The target is Leucine-rich repeat and calponin homology domain-containing protein 1-like, from Neoptera.

Target sequence: MAVLTNMNLTSQSQVHLARSLERILEEAHLSGELNLSGRKLKDFPNSGGKYDLSDSVIVDLSKNRFIELPLEITNFWSLERLSCHHNNIKSVPDSVLFLQSLIYLDLS

Starting binder sequence: MSEEEEEEKVIKRMLKNARIIVEAVREYLEDQGKPDLAEELQEKVDELFEEAEKTDDPEKQRELAKKMNKILLDAIKKANQ

Structure prediction before any mutation:
Amino acid sequence: MAVLTNMNLTSQSQVHLARSLERILEEAHLSGELNLSGRKLKDFPNSGGKYDLSDSVIVDLSKNRFIELPLEITNFWSLERLSCHHNNIKSVPDSVLFLQSLIYLDLS
Amino acid sequence: MSEEEEEEKVIKRMLKNARIIVEAVREYLEDQGKPDLAEELQEKVDELFEEAEKTDDPEKQRELAKKMNKILLDAIKKANQ
Repeated sequence: MAVLTNMNLTSQSQVHLARSLERILEEAHLSGELNLSGRKLKDFPNSGGKYDLSDSVIVDLSKNRFIELPLEITNFWSLERLSCHHNNIKSVPDSVLFLQSLIYLDLS
Repeated sequence: MSEEEEEEKVIKRMLKNARIIVEAVREYLEDQGKPDLAEELQEKVDELFEEAEKTDDPEKQRELAKKMNKILLDAIKKANQ
């Protein structure tokens, strides 16, 4: 809601960025691979339920601005590889131990 | 596969997952300039891993996994202080 308000006050480049992110989420929904690397994110993107990402197998959150590993990924029961390096991680949710398919985790 | 065998596989996967998370947290602590916390974390969880490997009791293994999770969370909290 607040993000859309800011887009109404901003340039066309802000609109293009939102469309690019939506395409990434759509492709991840189809492929099971979510690549959000290098996108200056502080929060996990919210598609308003338009794309179900819970069956994602590979998630790359590297080179963003996350302070905490997002709670959204703790519901990703098929997640095998999670990269979150080059962020500012200070907190990890206790539910990460329930990611039973996990084989790779990078928090550096 | 029986229900007992399926539960045993899940618990062994939880313990394997805990090893992966411990390694990631150790590297995080070392990157934050806190190698003593990383060593303390490793020592505490190694004791629990050894205990978990000596038992076939799924309730005991589950209890040990919960203890490992608490140790991991405590180490992250200390790193953030």

All structures and binding effects described here come from computation rather than measurement.

The first trial applies V10I+N17F+I76Q to the binder and scores below the starting design, which remains the current lead. The swaps add hydrophobic bulk to helix 1 and a polar group to helix 3. Neither design can be placed reliably on the target, so contacts cannot explain the difference.

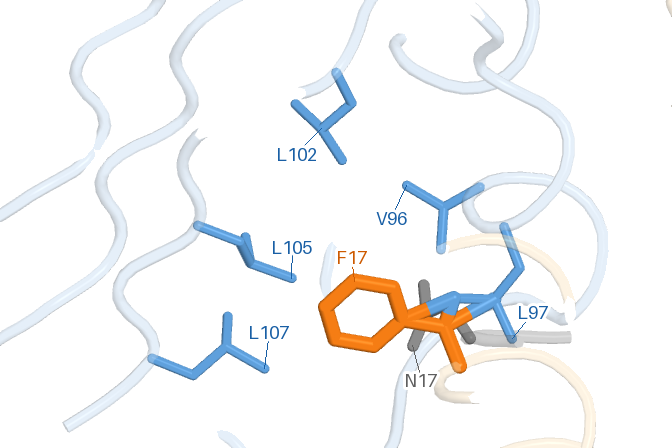
N17F near target V96, L97 and L102, with the old binder overlaid on the new pose; close-ups show old side chains in gray, new ones in orange and target residues in blue. In every panel, a dashed line is a polar contact in that particular model; the text counts only contacts that most of the models share.

I20N+Y28D+D31T, in trial 2, is predicted to diminish binding. Helix 1 trades two large side chains for smaller polar ones and loses the acid at position 31. The binding position remains uncertain.

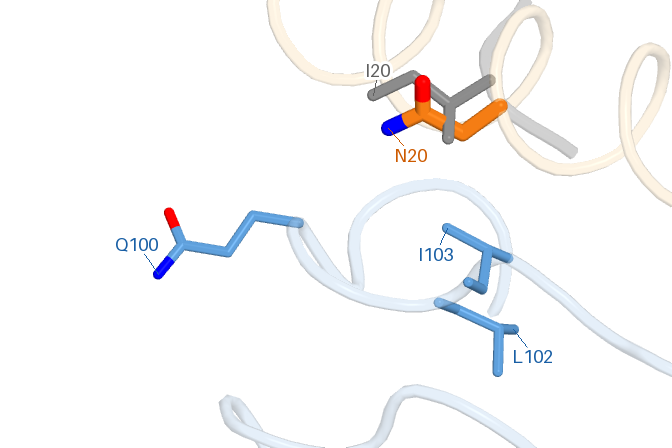
I20N beside target Q100, L102 and I103, with the old binder overlaid on the new pose.

Trial 3 tests N17Y+N80Q, which underperforms in silico. An aromatic ring enters helix 1 and an amide on helix 3 grows by one carbon, but no dependable interface emerges.

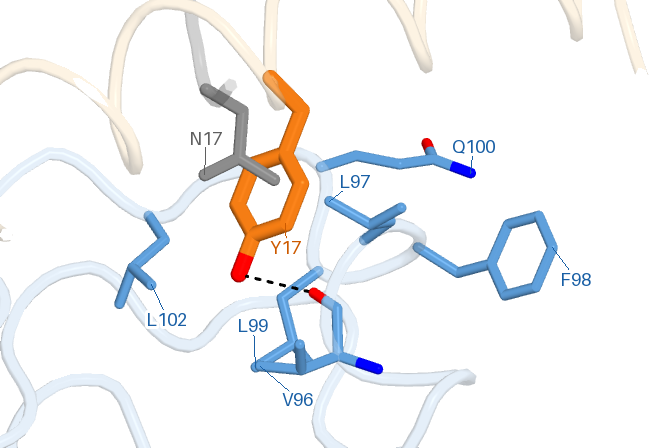
N17Y with target residues V96 through Q100 and L102.

In trial 4, I21Y+Y28G is predicted to be harmful. Glycine tends to destabilize helices, and tyrosine needs more room than isoleucine. Either could matter, though the complex is too uncertain to tell.

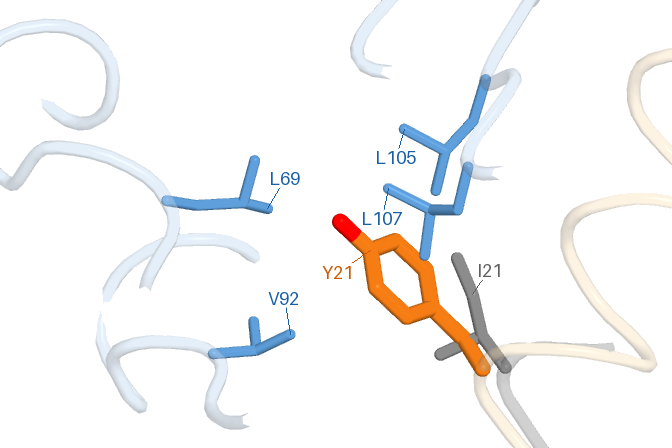
I21Y near target V92, L105 and L107, with the old binder overlaid on the new pose.

A24Q+D31E, the fifth trial, scores below the starting design. Both swaps lengthen side chains on helix 1 without changing the charge, and the binder still has no well-defined place on the target.

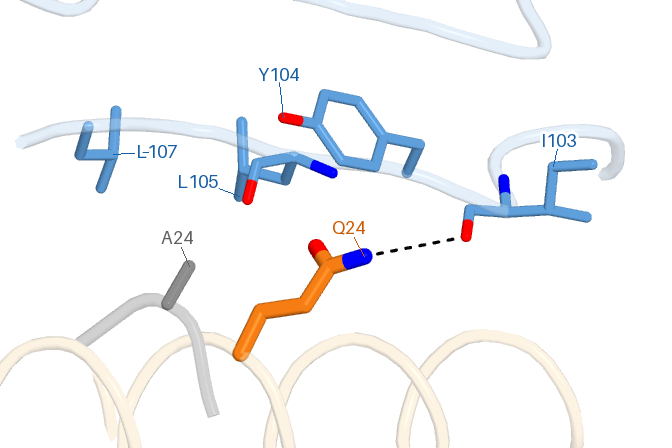
A24Q alongside target I103, Y104, L105 and L107.

Trial 6 combines V10L+N17S+Y28F and is predicted to boost binding greatly, making it the current lead. A defined interface appears along helix 1. Binder L10 grazes target Q100, S17 rests against target Q100 and L102, and F28 covers target I89, K90, S91 and V92. Losing the tyrosine hydroxyl may let the ring settle against this partly hydrophobic loop without burying a polar group. The three swaps arrive together, however, so none can take the credit alone.

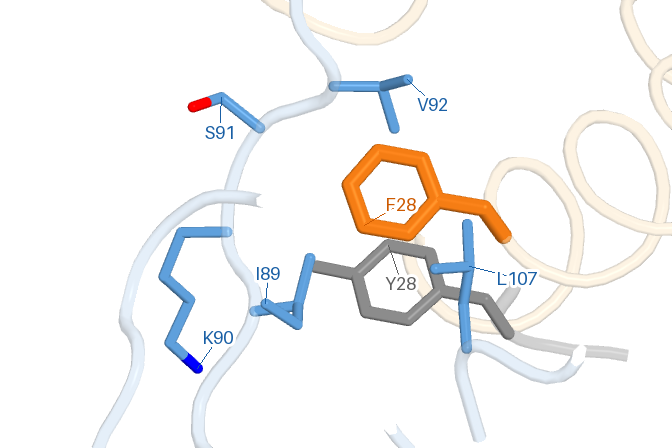
Y28F with target I89, K90, S91, V92 and L107.

With M14Y+I21H+L73V, trial 7 falls far below the current lead in silico. In the lead, binder M14 meets target Q100, I21 sits against target V96 and L97, and L73 on helix 3 touches target D94. The variant has no reliable placement. Histidine is plausibly a poor partner for the two aliphatic target residues, although the other swaps may contribute.

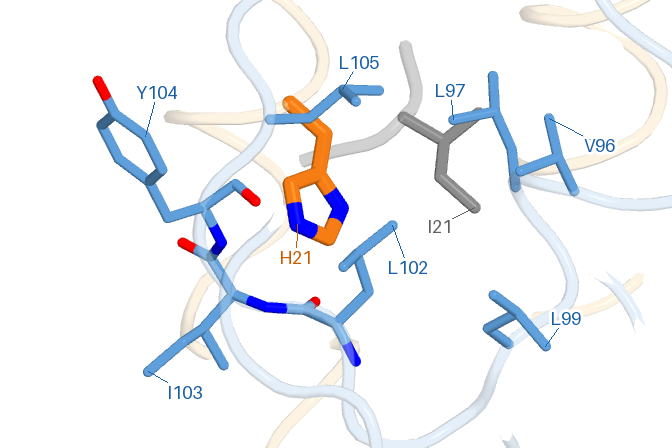
I21H among target V96, L97, L99, L102 and L105.

Trial 8, D31S+L73A, is predicted to diminish binding. Position 31 makes no consistent contact before or after. Shortening binder L73 removes its contact with target D94, and binder A24 also loses target L107, suggesting that the cost lies in reduced packing.

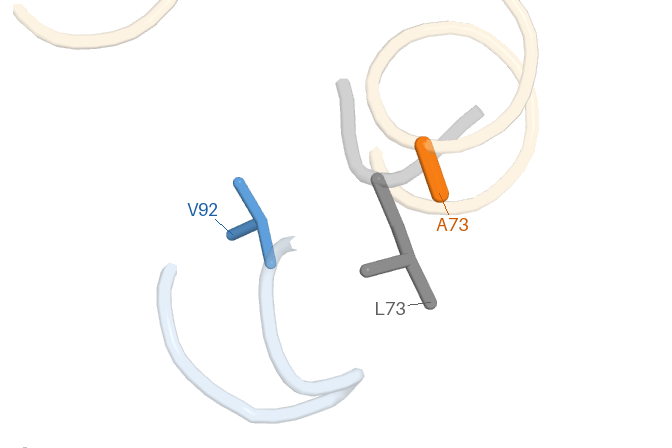
L73A near target V92, with the old binder overlaid on the new pose.

I21V+L73V+I76A strongly underperforms in silico in trial 9, and the defined interface disappears. All three swaps shrink hydrophobic side chains. Binder I21 contacts target V96 and L97 in the lead, L73 reaches target D94, and I76 contacts target V92 and L97. Trimming them together probably leaves this surface poorly covered.

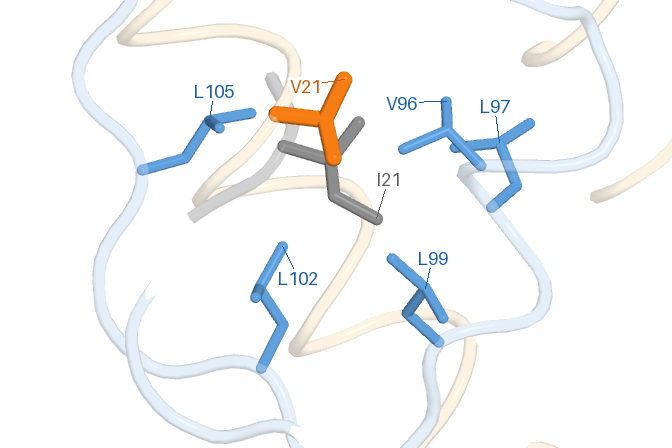
I21V facing target V96, L97, L99, L102 and L105.

Trial 10 introduces S17A+L72V+I76V, a set predicted to be very harmful. Binder S17, next to target Q100 and L102, loses its hydroxyl. Binder L72 and I76, which both touch target L97 in the lead, each lose a carbon. These are conservative swaps, yet the binder can no longer be positioned with confidence, and the contacts do not show which is responsible.

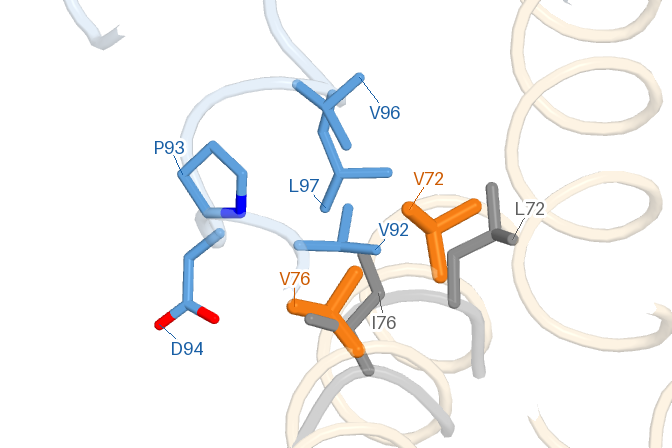
I76V and L72V near target V92, P93, D94, V96 and L97, with the variant overlaid on the earlier design's pose.

The eleventh trial, S17V+A24Q+Q32H, scores below the current lead. Binder V17 keeps the serine's contacts with target Q100 and L102, while position 32 exchanges a light touch on target K90 for one on I89. Binder A24 lies against target L105 and L107; Q24 hydrogen-bonds to the backbone of both and contacts L105 and D106. The contacts do not readily explain the decline, but extra hydrogen bonds evidently do not guarantee a better prediction.

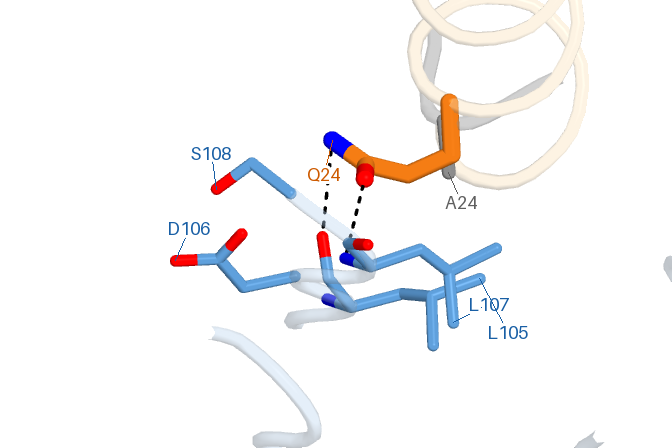
A24Q with target L105, D106, L107 and S108.

In trial 12, R13Y+F28Y is predicted to diminish binding sharply. Binder R13 touches target S101 in the lead and F28 covers target I89 through V92, whereas the variant has no trustworthy pose. The restored hydroxyl at position 28 may fit that loop poorly, though the loss of the arginine is an alternative explanation.

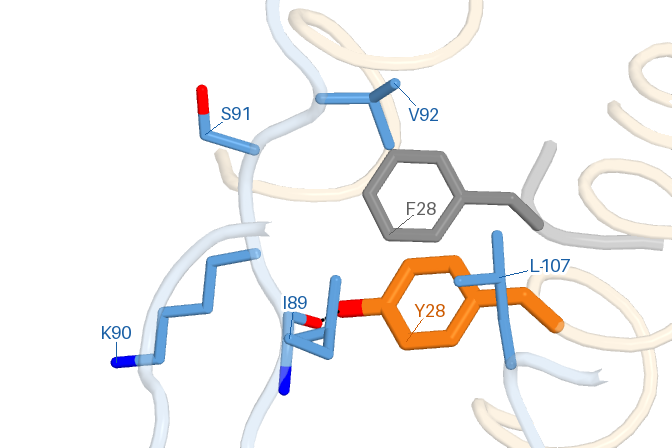
F28Y beside target I89, K90, S91, V92 and L107.

L10F+F28Y+I76D, tested in trial 13, scores far below the current lead and also lacks a defined interface. Binder L10 has only a marginal contact with target Q100 to lose. The other swaps disturb more: the hydroxyl returns at position 28, and a charge replaces binder I76 against hydrophobic target V92 and L97. Burying an unpaired carboxylate there would be costly.

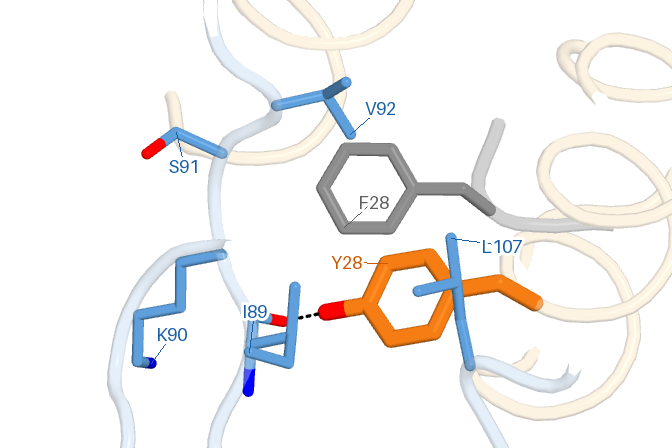
F28Y shown with the target's I89 to V92 loop and L107.

Trial 14 makes the swaps S17Q+F28L+L72A and outperforms the current lead in silico by a wide margin, replacing it. The binder shifts on the target. Where S17 touched target Q100 and L102, Q17 contacts L97 and Q100 and hydrogen-bonds to the backbone of L99 and L102. Binder L28 lies against target I89 and L107 instead of spanning the I89 to V92 loop, and A72 gives up the leucine's contact with target L97.

Elsewhere, binder M14 reaches target L97, and binder R13 and Q32 hydrogen-bond to the backbone of target Q100 and I89, respectively. Binder I20 leaves target Y104 and L105, and binder N80 leaves target S91. Smaller side chains at 28 and 72 may permit a better overall seating, but no swap is isolated.

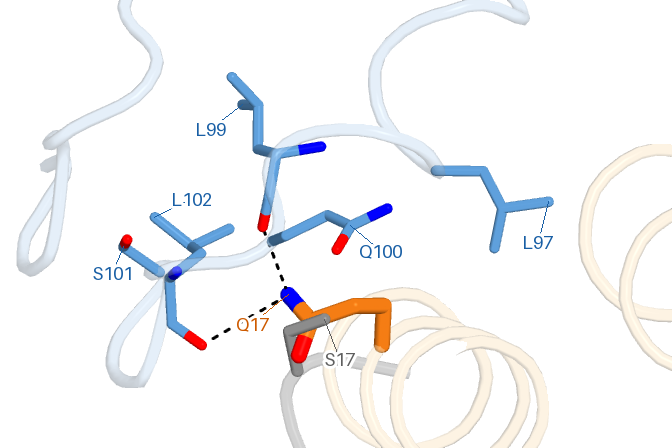
S17Q with target L97, L99, Q100, S101 and L102.

R13K+I21E+N80D, in trial 15, is predicted to be highly harmful, and the pose becomes uncertain. In the lead, binder R13 hydrogen-bonds to the backbone of target Q100, I21 contacts target V96 and L97, and N80 touches target K90. An aspartate might complement that lysine, but any such benefit is probably outweighed by placing glutamate against two hydrophobic side chains.

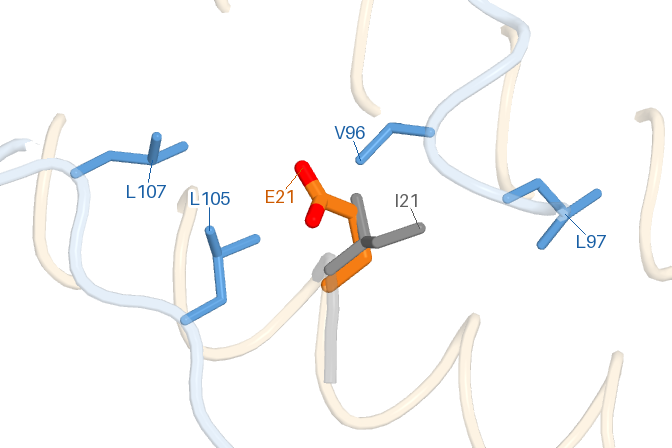
I21E near target V96, L97, L105 and L107, with the variant overlaid on the earlier design's pose.

Trial 16, L10F+Q17S, is predicted to boost binding and becomes the current lead. Binder L10 reaches only target Q100, while F10 also meets target F98, adding a contact between aromatic residues. S17 retains the contact with target L97 and the hydrogen bond to the L99 backbone, but drops the glutamine's links to Q100 and L102. The added hydrophobic contact may account for the gain, although the two swaps are not separated. L10F also appears in trial 13, so its value may depend on the residues around it.

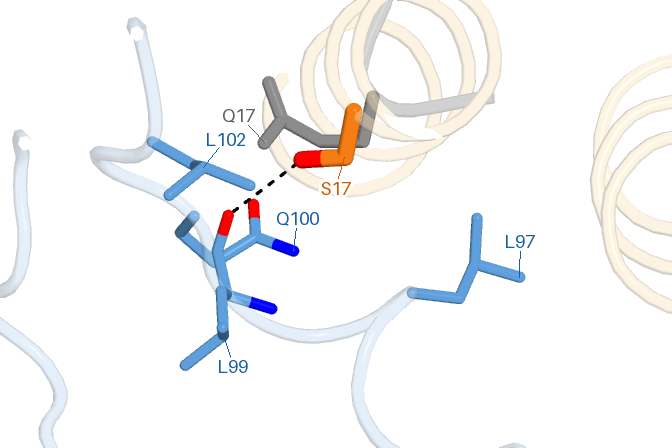
Q17S next to target L97, L99, Q100 and L102.

In trial 17, E27D+L28F+A65N scores far below the current lead. Shortening binder E27 removes a close approach to the like-charged target D106, and N65 loses the alanine's faint contact with target L97. Position 28 moves from target L107 to I89, K90 and V92, and the pose shifts. Binder M14 and S17 gain contact with target Q100, and I20 with target Y104, but F10 loses target F98 and Q100, and R13 loses Q100. Phenylalanine at 28, compatible with the pose of trial 6, may here draw the binder away from its newer contacts.

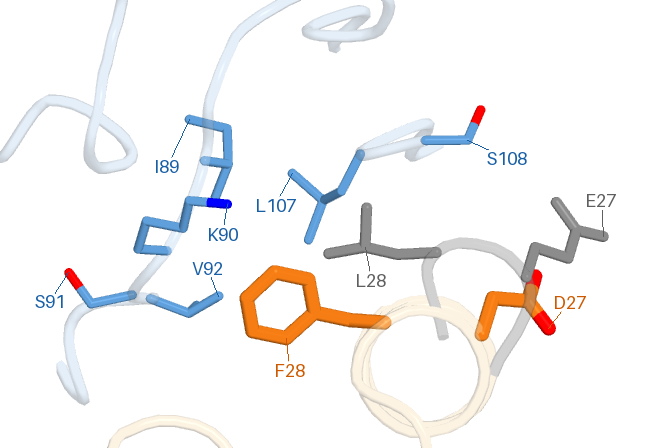
L28F and E27D with target I89, K90, S91, V92, L107 and S108.

Trial 18 tests R13Q+I20N+I21V, which underperforms badly in silico and cannot be placed reliably. In the lead, binder R13 contacts target Q100, I20 lies against target L102 and I103, and I21 meets target V96 and L97. Making one isoleucine polar and shortening the other likely weakens the hydrophobic center of the interface.

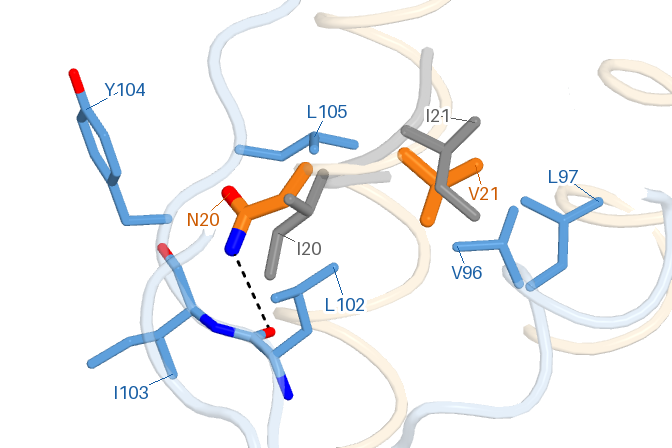
I20N and I21V with target V96, L97 and L102 through L105.

The best design overall is that of trial 16. It differs from the start by V10F+N17S+Y28L+L72A, scores far above it, and has a confidently predicted interface.

Final binder sequence: MSEEEEEEKFIKRMLKSARIIVEAVRELLEDQGKPDLAEELQEKVDELFEEAEKTDDPEKQRELAKKMNKIALDAIKKANQ

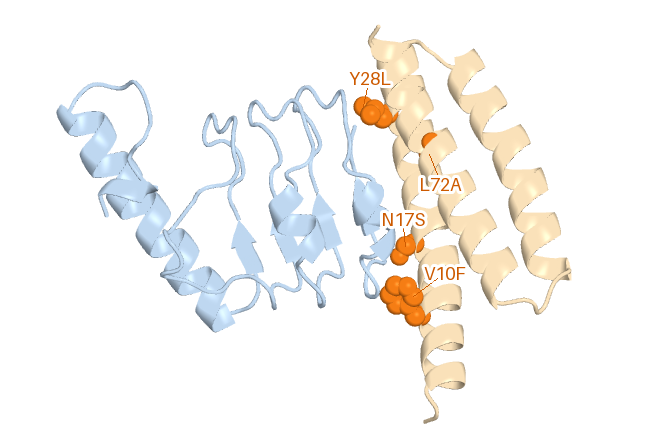
The final complex, with the target in pale blue, the binder in pale orange and side chains that differ from the start as orange spheres.

The predictions favor a binder that lays a largely hydrophobic helical face across this target. On helix 1, F10 and M14 meet target F98, I20 covers target L102 and I103, and M14 and I21 contact target L97. A small A24 lies against target L105 and L107, with L28 also reaching L107. Position 17 does well with serine or glutamine, each able to hydrogen-bond to the target L99 backbone, and R13 sits beside target Q100. On helix 3, L73 and I76 cover target V92, N69 hydrogen-bonds to the target D94 backbone, K66 touches target L97, and N80 meets target K90. Position 72 tolerates alanine and needs no direct contact in the final pose.

Because every trial combines swaps, the cautions are inferences. The predictions favor keeping isoleucine at binder positions 20, 21 and 76 and leucine at 73, since every variant that shrinks them or adds polarity scores lower. They also disfavor aromatic residues at 17, glutamine at 24, tyrosine at 28 and, in the final arrangement, phenylalanine at 28.